Biochemist: The target is a bacterial two-component transcriptional regulator of the LuxR family, and the starting design is a 64-residue minibinder.

Target: MIRVLLVEDQEIVRRGLKTLLEIKPDLQVVGEASNGQQAIDAVRSLYAQSDPPDIVLMDIRMPVMDGVTATQQMCQEFTNIKVLVLTTFDDANYVSEALRFGAKGYLLKDTPAEELAEAIRSVHKGYTQFGPGIIEKIAPTTPSPAPTPSPEEPPPGFTELTQRERQVLRQIAAGASNREIAQTLFLSEGTVRNHISRILTRLDLRDRTQAAIIANAFLSWLKE

Starting design: MPKLSEDEYWRALTRGSRFFREWRDYKEGVAPLERFEGMSDEEYAADVREMGEYIEELERRLLA

Modelled complex:
Amino acid sequence: MIRVLLVEDQEIVRRGLKTLLEIKPDLQVVGEASNGQQAIDAVRSLYAQSDPPDIVLMDIRMPVMDGVTATQQMCQEFTNIKVLVLTTFDDANYVSEALRFGAKGYLLKDTPAEELAEAIRSVHKGYTQFGPGIIEKIAPTTPSPAPTPSPEEPPPGFTELTQRERQVLRQIAAGASNREIAQTLFLSEGTVRNHISRILTRLDLRDRTQAAIIANAFLSWLKE
Amino acid sequence: MPKLSEDEYWRALTRGSRFFREWRDYKEGVAPLERFEGMSDEEYAADVREMGEYIEELERRLLA
Repeated sequence: MIRVLLVEDQEIVRRGLKTLLEIKPDLQVVGEASNGQQAIDAVRSLYAQSDPPDIVLMDIRMPVMDGVTATQQMCQEFTNIKVLVLTTFDDANYVSEALRFGAKGYLLKDTPAEELAEAIRSVHKGYTQFGPGIIEKIAPTTPSPAPTPSPEEPPPGFTELTQRERQVLRQIAAGASNREIAQTLFLSEGTVRNHISRILTRLDLRDRTQAAIIANAFLSWLKE
Repeated sequence: MPKLSEDEYWRALTRGSRFFREWRDYKEGVAPLERFEGMSDEEYAADVREMGEYIEELERRLLA
């Protein structure tokens, strides 16, 4: 049973989201909040009862305290709680800040309902989840704590990339989602995921965000 | 007849979520939104009530 705290300012939407999640036999809504401060207070209360949530489903645009500020405070105070952002708001700064402050995923509310449930399950297992187009928001504007300037040689393994892997990596540099990459290159999303996994391994990169940063630094090496 | 799908229900919720947020942004002066120009608080409240009733009806169909 995955224990979810819902954070949504609109009561009608929050009740409907609770209904939608609780149809799933493995999901349970254990608390609700209408703003960031109430979310933090709710998590503290559940912790005091030795009954914390596993996942906080956090909206961004809320009165009193927004979801980015709440994510920062929650992840600082409660290191075992996983925050998954679910919102209509996709401003690049807020996407970048939420992820930097510890959010384990960022989904737009137009995400299909079954994909939302799978994202909750995936984050509960320890994965990071991005909705379609979210990588595009962070790749061009994400400050890199250790950027690699492009005038030098690329990392080892760049020359070992296959043609298809270079095509996939160029799309990552442009901020394309797996679905968009699959459509552009006429591949399945599963095949795209496999290519990305191989690229990360060849380049000794931790994640897709690092791949996007490196690819943008060495775009001229990917053009062929 | 067939149950309402989860996606149909979710789409109704997300449309409502956007509508509520845009009204707040309009009223607080955060963004000009043509669709709300000239709308009174009473007209907004009526739309909210109608939307709530619609969402409740969809919920009944989802759970039927």

How does the binder sit?

Structural biologist: Every structure and binding effect here is a prediction, not a measurement. The binder's first helix makes most of the contacts. Its W10 nestles among target L17, L20, L86, K109, P112, A113 and L116, and hydrogen-bonds to the backbone of K109 and T111. Further along, binder R24 and D25 form salt bridges with target D9 and R61. The second helix lies against target I12, R15, T19 and I23. Each step is compared with the best design so far, the template.

Biochemist: Are E6→G and R21→I harmful or helpful to the complex?

Structural biologist: Harmful, in the prediction. Binder E6 rests on target L20 and pairs with K24, whereas glycine hardly reaches the surface. Isoleucine trades R21's hydrogen bond to target T88 for packing against F89, and the binder shifts. Either lost polar contact could matter, and glycine may also loosen the helix.

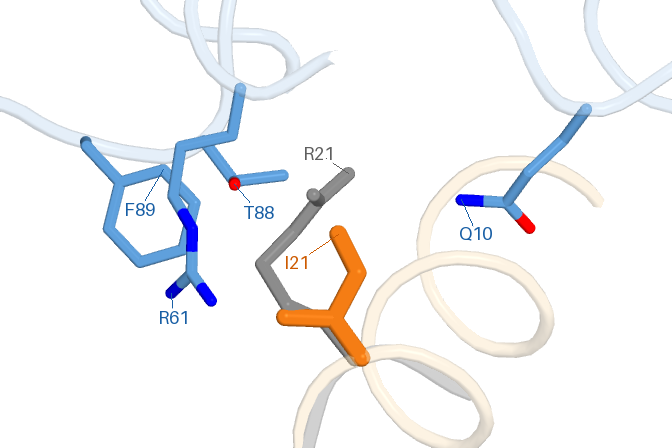
R21→I near target T88 and F89, with the old binder overlaid on the new pose, the old side chain gray, the new one orange and target residues blue. Only one of the repeated predictions is pictured each time, with dashes for its possible hydrogen bonds; the text follows the consensus of the predictions, so the two can differ.

Biochemist: Do D7→A, W10→S and R24→M give the target a stronger partner?

Structural biologist: No, a weaker one is predicted. Serine only grazes the pocket that tryptophan fills, alanine loses D7's hydrogen bond to the target A113 backbone, and methionine drops R24's bonds to target D9 and R61. The binder repositions, and with three attachments gone together, none can be singled out.

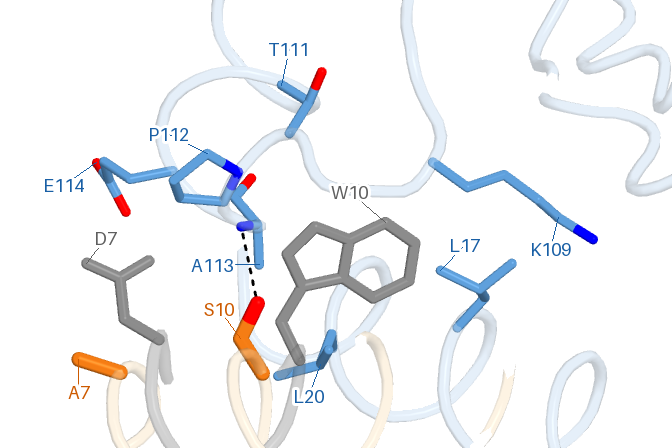
W10→S and D7→A beside target L20, K109, P112 and A113.

Biochemist: Tell me if D7→A with G52→T compromises binding.

Structural biologist: Yes, predicted binding is severely compromised, with no reliable placement on the target. Alanine cannot accept the hydrogen bond from target A113. Binder G52 just brushes target I12, so a branched threonine might crowd that spot.

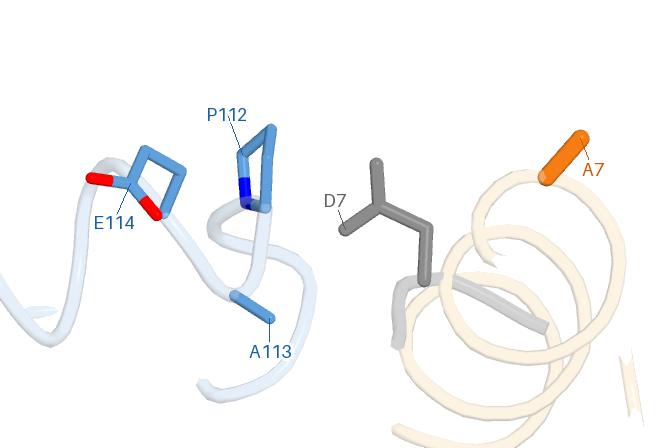
D7→A near target P112, A113 and E114, overlaid on the template's pose.

Biochemist: Say what W10→Y and L63→N do to the interaction.

Structural biologist: They are expected to loosen it, and the pose becomes uncertain. Tyrosine is aromatic, but may not reproduce the packing and backbone bonding of the larger indole. Asparagine puts a polar group where binder L63 lies on target T19 and I23.

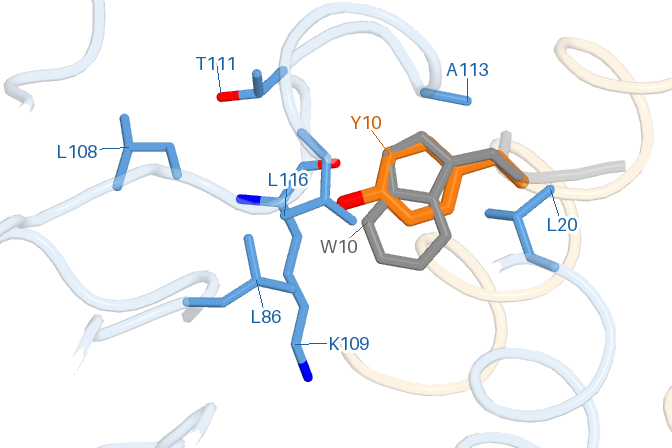
W10→Y among target L20, L86, K109 and L116, overlaid on the template's pose.

Biochemist: Do Y9→L and L63→P give better affinity than the template has?

Structural biologist: No, far poorer predicted affinity, and no dependable pose. Binder Y9 covers target G16 and L20. Glycine leaves a flat patch that probably suits a ring better than a branched leucine. Proline could also distort the end of the second helix, where L63 meets the target.

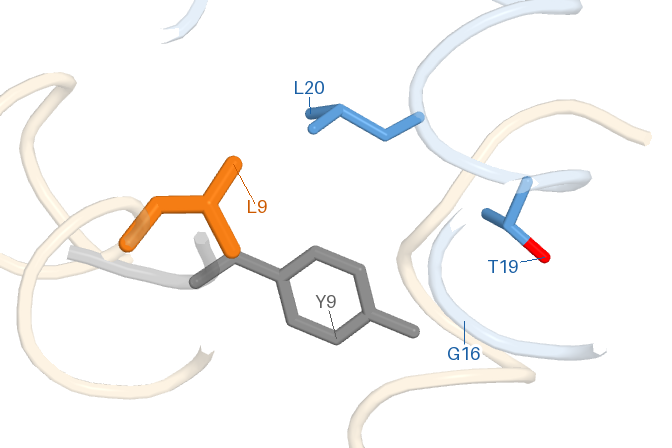
Y9→L beside target G16, T19 and L20, overlaid on the template's pose.

Biochemist: Do S17→D, F20→L and E28→A make a better or a worse binder?

Structural biologist: A much worse one, by prediction, with no trustworthy pose. Binder S17 sits against target V13 and hydrogen-bonds to K109. Aspartate might pair with that lysine, but would bring charge against the valine. Leucine removes F20's ring from target Q10 and V13, while binder E28 has no steady contact to lose.

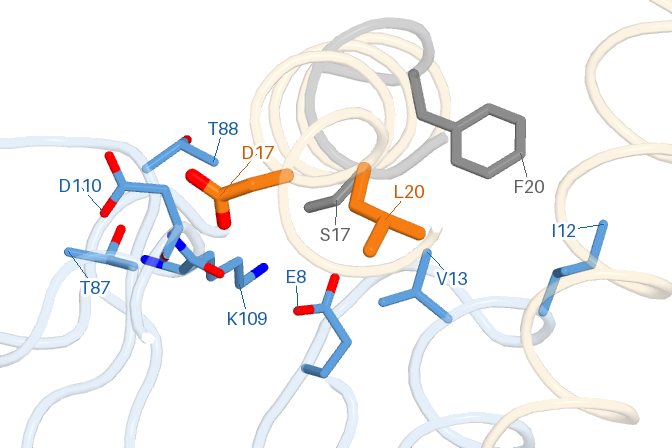
S17→D and F20→L near target I12, V13 and K109, overlaid on the template's pose.

Biochemist: Do E6→M and Y9→Q harm or help the complex?

Structural biologist: The predicted harm is large, and the binder finds no convincing position. Methionine could still touch target L20 but cannot form the salt bridge to K24. Glutamine puts a flexible polar chain where the ring covers target G16 and L20.

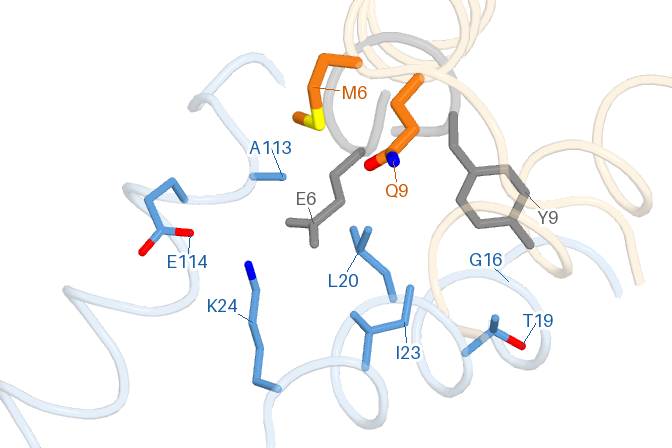
E6→M and Y9→Q near target G16, L20 and K24, overlaid on the template's pose.

Biochemist: Does the target get a stronger partner from S17→L, R18→M and L63→H?

Structural biologist: No, a far weaker one in the model, without a reliable pose. Leucine cannot keep serine's hydrogen bond to target K109 and may be too bulky beside V13. Binder R18 only skims target T88, and histidine makes the contact with target I23 more polar. Their separate effects are unresolved.

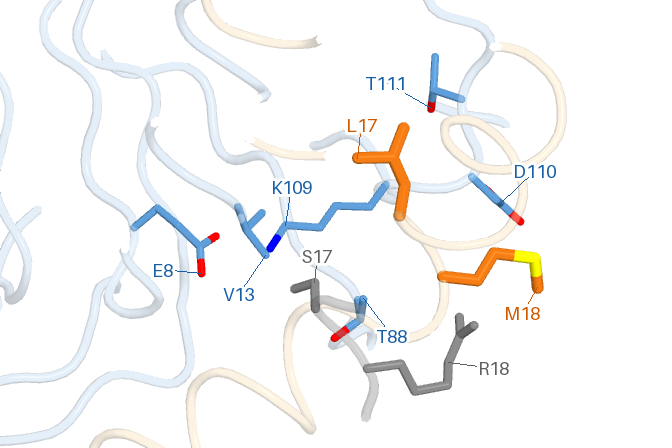
S17→L and R18→M near target V13, T88 and K109, overlaid on the template's pose.

Biochemist: Is binding compromised by W10→L and E56→D?

Structural biologist: Yes, the computed loss is large, and the placement is unreliable. Leucine is hydrophobic, but smaller than tryptophan and without a side-chain donor for the target backbone. Aspartate keeps the charge that pairs binder E56 with target R15, so I suspect the pocket replacement more.

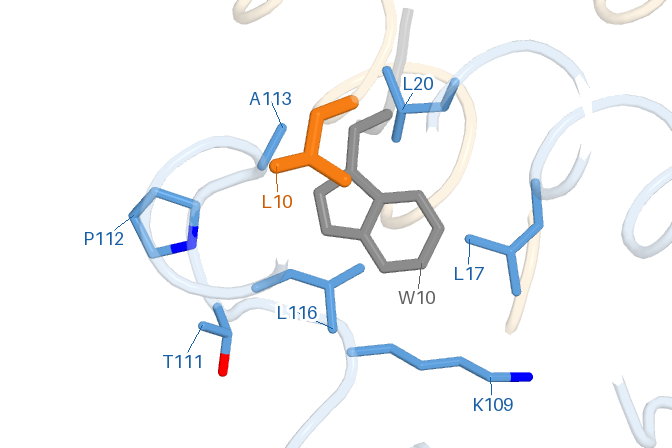
W10→L among target L17, L20, K109 and L116, overlaid on the template's pose.

Biochemist: What do F20→V and E59→R do to the interaction?

Structural biologist: Nothing notable; it is predicted to hold, and the template stays. Valine scarcely reaches target Q10, while arginine keeps a hydrogen bond to target T19. As the binder shifts, its S17 switches from target V13 and K109 to Q10, its Y9 gains T19, and its R21 releases T88. Gains and losses may cancel.

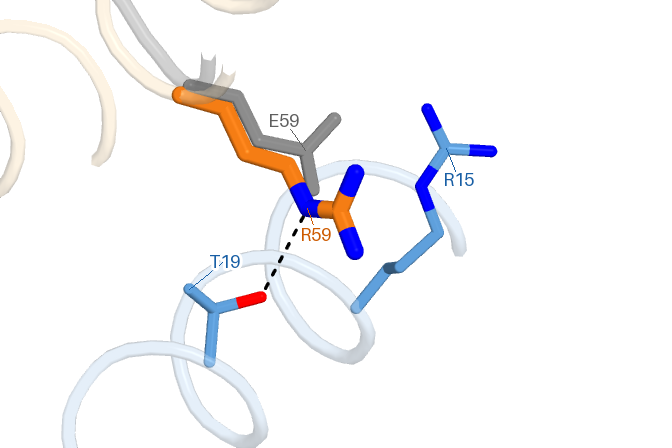
E59→R near target R15 and T19, with the old binder overlaid on the new pose.

Biochemist: Is affinity better with Y9→N and I55→L?

Structural biologist: No, it is expected to be far poorer, with no credible pose. Asparagine is short and polar, an unlikely substitute for the ring over target G16 and L20. Leucine stays hydrophobic but changes the shape that binder I55 presents to target I12.

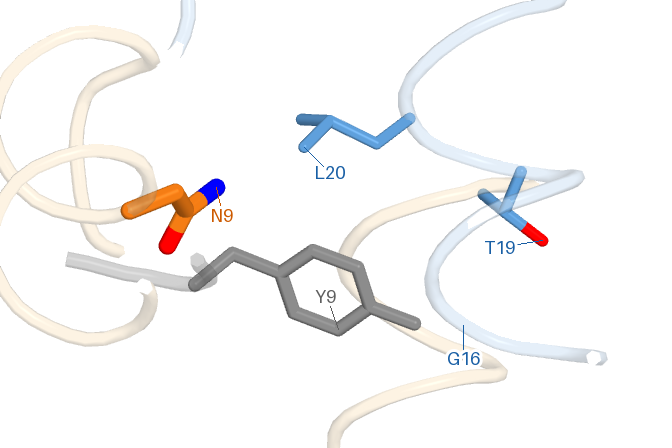
Y9→N beside target G16, T19 and L20, overlaid on the template's pose.

Biochemist: Is it a better or a worse binder with Y9→W and R21→H?

Structural biologist: Far worse, the prediction says, and the pose is unsettled. Tryptophan may be too large over target G16 and L20, so being aromatic may not suffice. Histidine has less reach than the arginine that bonds to target T88, and could contribute too.

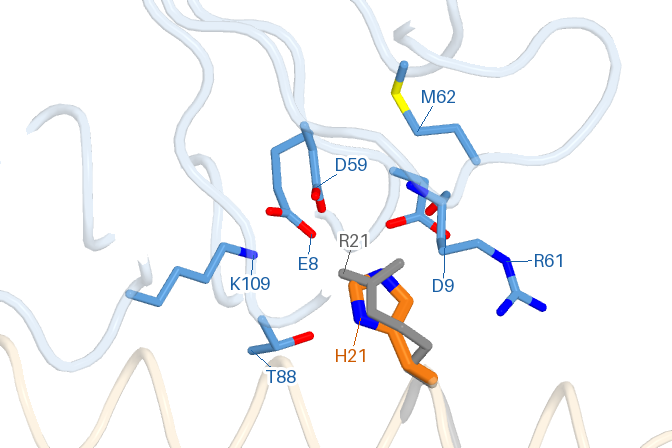
R21→H near target R61, T88 and K109, overlaid on the template's pose.

Biochemist: Are R21→S and D47→H harmful or helpful?

Structural biologist: Helpful, as modelled, and this becomes the template. Serine gives up the hydrogen bond to target T88, so that bond appears dispensable. Binder position 47 has no steady contact before or after. The pose shifts, and binder E28 gains a salt bridge with target R61. A small residue at 21 may permit that, though the two replacements aren't separated.

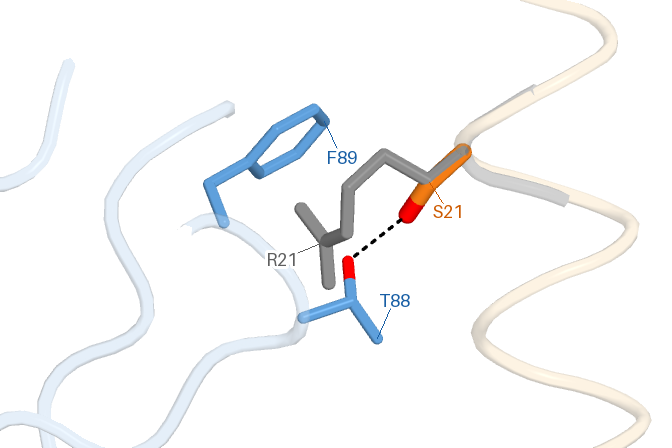
R21→S near target T88 and F89, with the old binder overlaid on the new pose.

Biochemist: Do E59→K and A64→Q give the target a stronger partner than this template?

Structural biologist: Yes, a stronger one is predicted, and both carry forward. Lysine still lies against target T19 but lacks glutamate's hydrogen bond, and position 64 stays clear of the target. Binder F20 picks up target I12. The local contacts don't readily explain the gain.

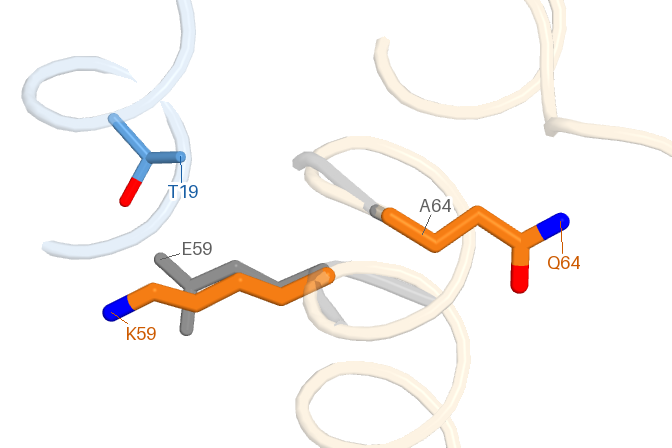
E59→K and A64→Q, with target T19 drawn and the old binder overlaid on the new pose.

Biochemist: Tell me if S17→L, A31→R and K59→E compromise binding.

Structural biologist: Yes, badly in the prediction, leaving no dependable pose. Binder A31 is in a loop without steady target contact, and K59→E undoes a replacement just adopted beside target T19. Leucine again removes the hydroxyl that bonds to target K109. Both designs carrying it fare poorly, which suggests a tight site, though neither isolates it.

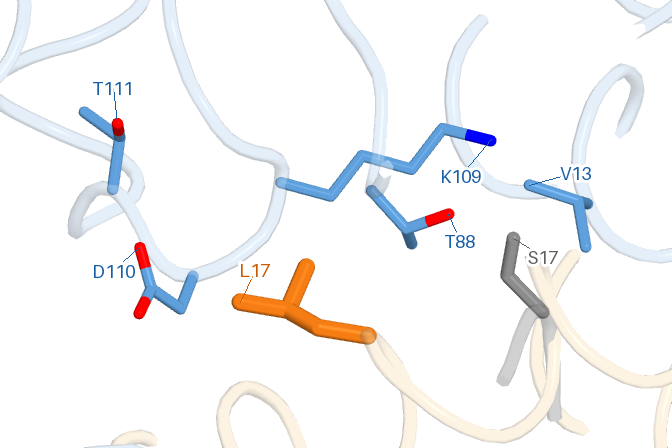
S17→L near target V13, T88 and K109, overlaid on the template's pose.

Biochemist: Say what T14→Q, G16→I and E56→D do to the interaction.

Structural biologist: They are predicted to tighten it, and all three are kept. Binder T14 simply rests on target K109, while the longer glutamine also bonds to its backbone and reaches D110. Binder G16 has no steady contact, but isoleucine meets target I12 and may steady the helix. Aspartate retains the salt bridge to target R15. In the shifted pose, binder Y9 bonds to the target G16 backbone, although binder L63 leaves T19 and I23, and binder E6 nears the like-charged target E114. The credit can't be divided.

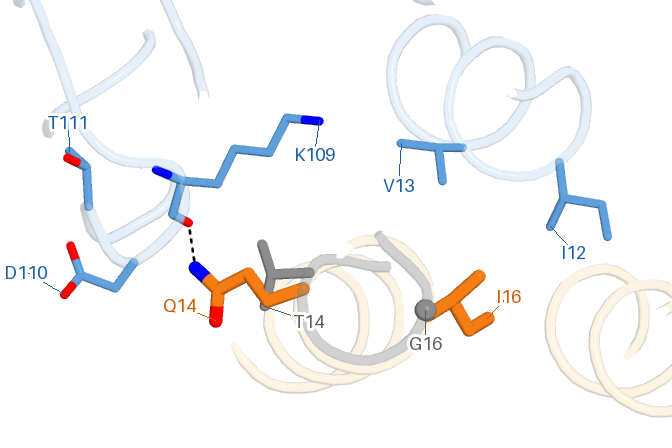
T14→Q and G16→I near target I12, K109 and D110, with the old binder overlaid on the new pose.

Biochemist: Which design is best overall?

Structural biologist: That one, carrying T14→Q, G16→I, R21→S, D47→H, E56→D, E59→K and A64→Q. It is predicted to bind far better than the start, with a confidently modelled interface.

Final design: MPKLSEDEYWRALQRISRFFSEWRDYKEGVAPLERFEGMSDEEYAAHVREMGEYIDELKRRLLQ

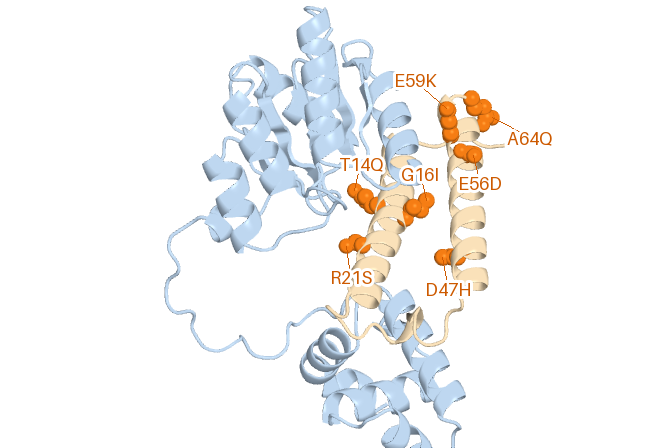
The whole final complex, with the target pale blue, the binder pale orange and side chains that differ from the start as orange spheres.

Biochemist: What does this target want from a binder?

Structural biologist: With the caution that replacements always come in groups, the predictions favor tryptophan at binder position 10, filling the hydrophobic pocket and bonding to its backbone rim, and tyrosine at 9 over target G16 and L20. Near target K109, they favor a small serine at 17 and glutamine at 14. Hydrophobic binder residues I16, F20 and I55 gather on target I12, and K59 and L62 cover target T19 and I23.

Polar anchors surround this core: binder E6 to target K24, D7 to the A113 backbone, R24 to D9, D25 and E28 to R61, and an acid at 56 to R15. Binder position 21 can be small, and 20 has some latitude. The predictions argue against shrinking W10, replacing Y9, putting bulk or charge at 17, or stripping the acids from 6 and 7.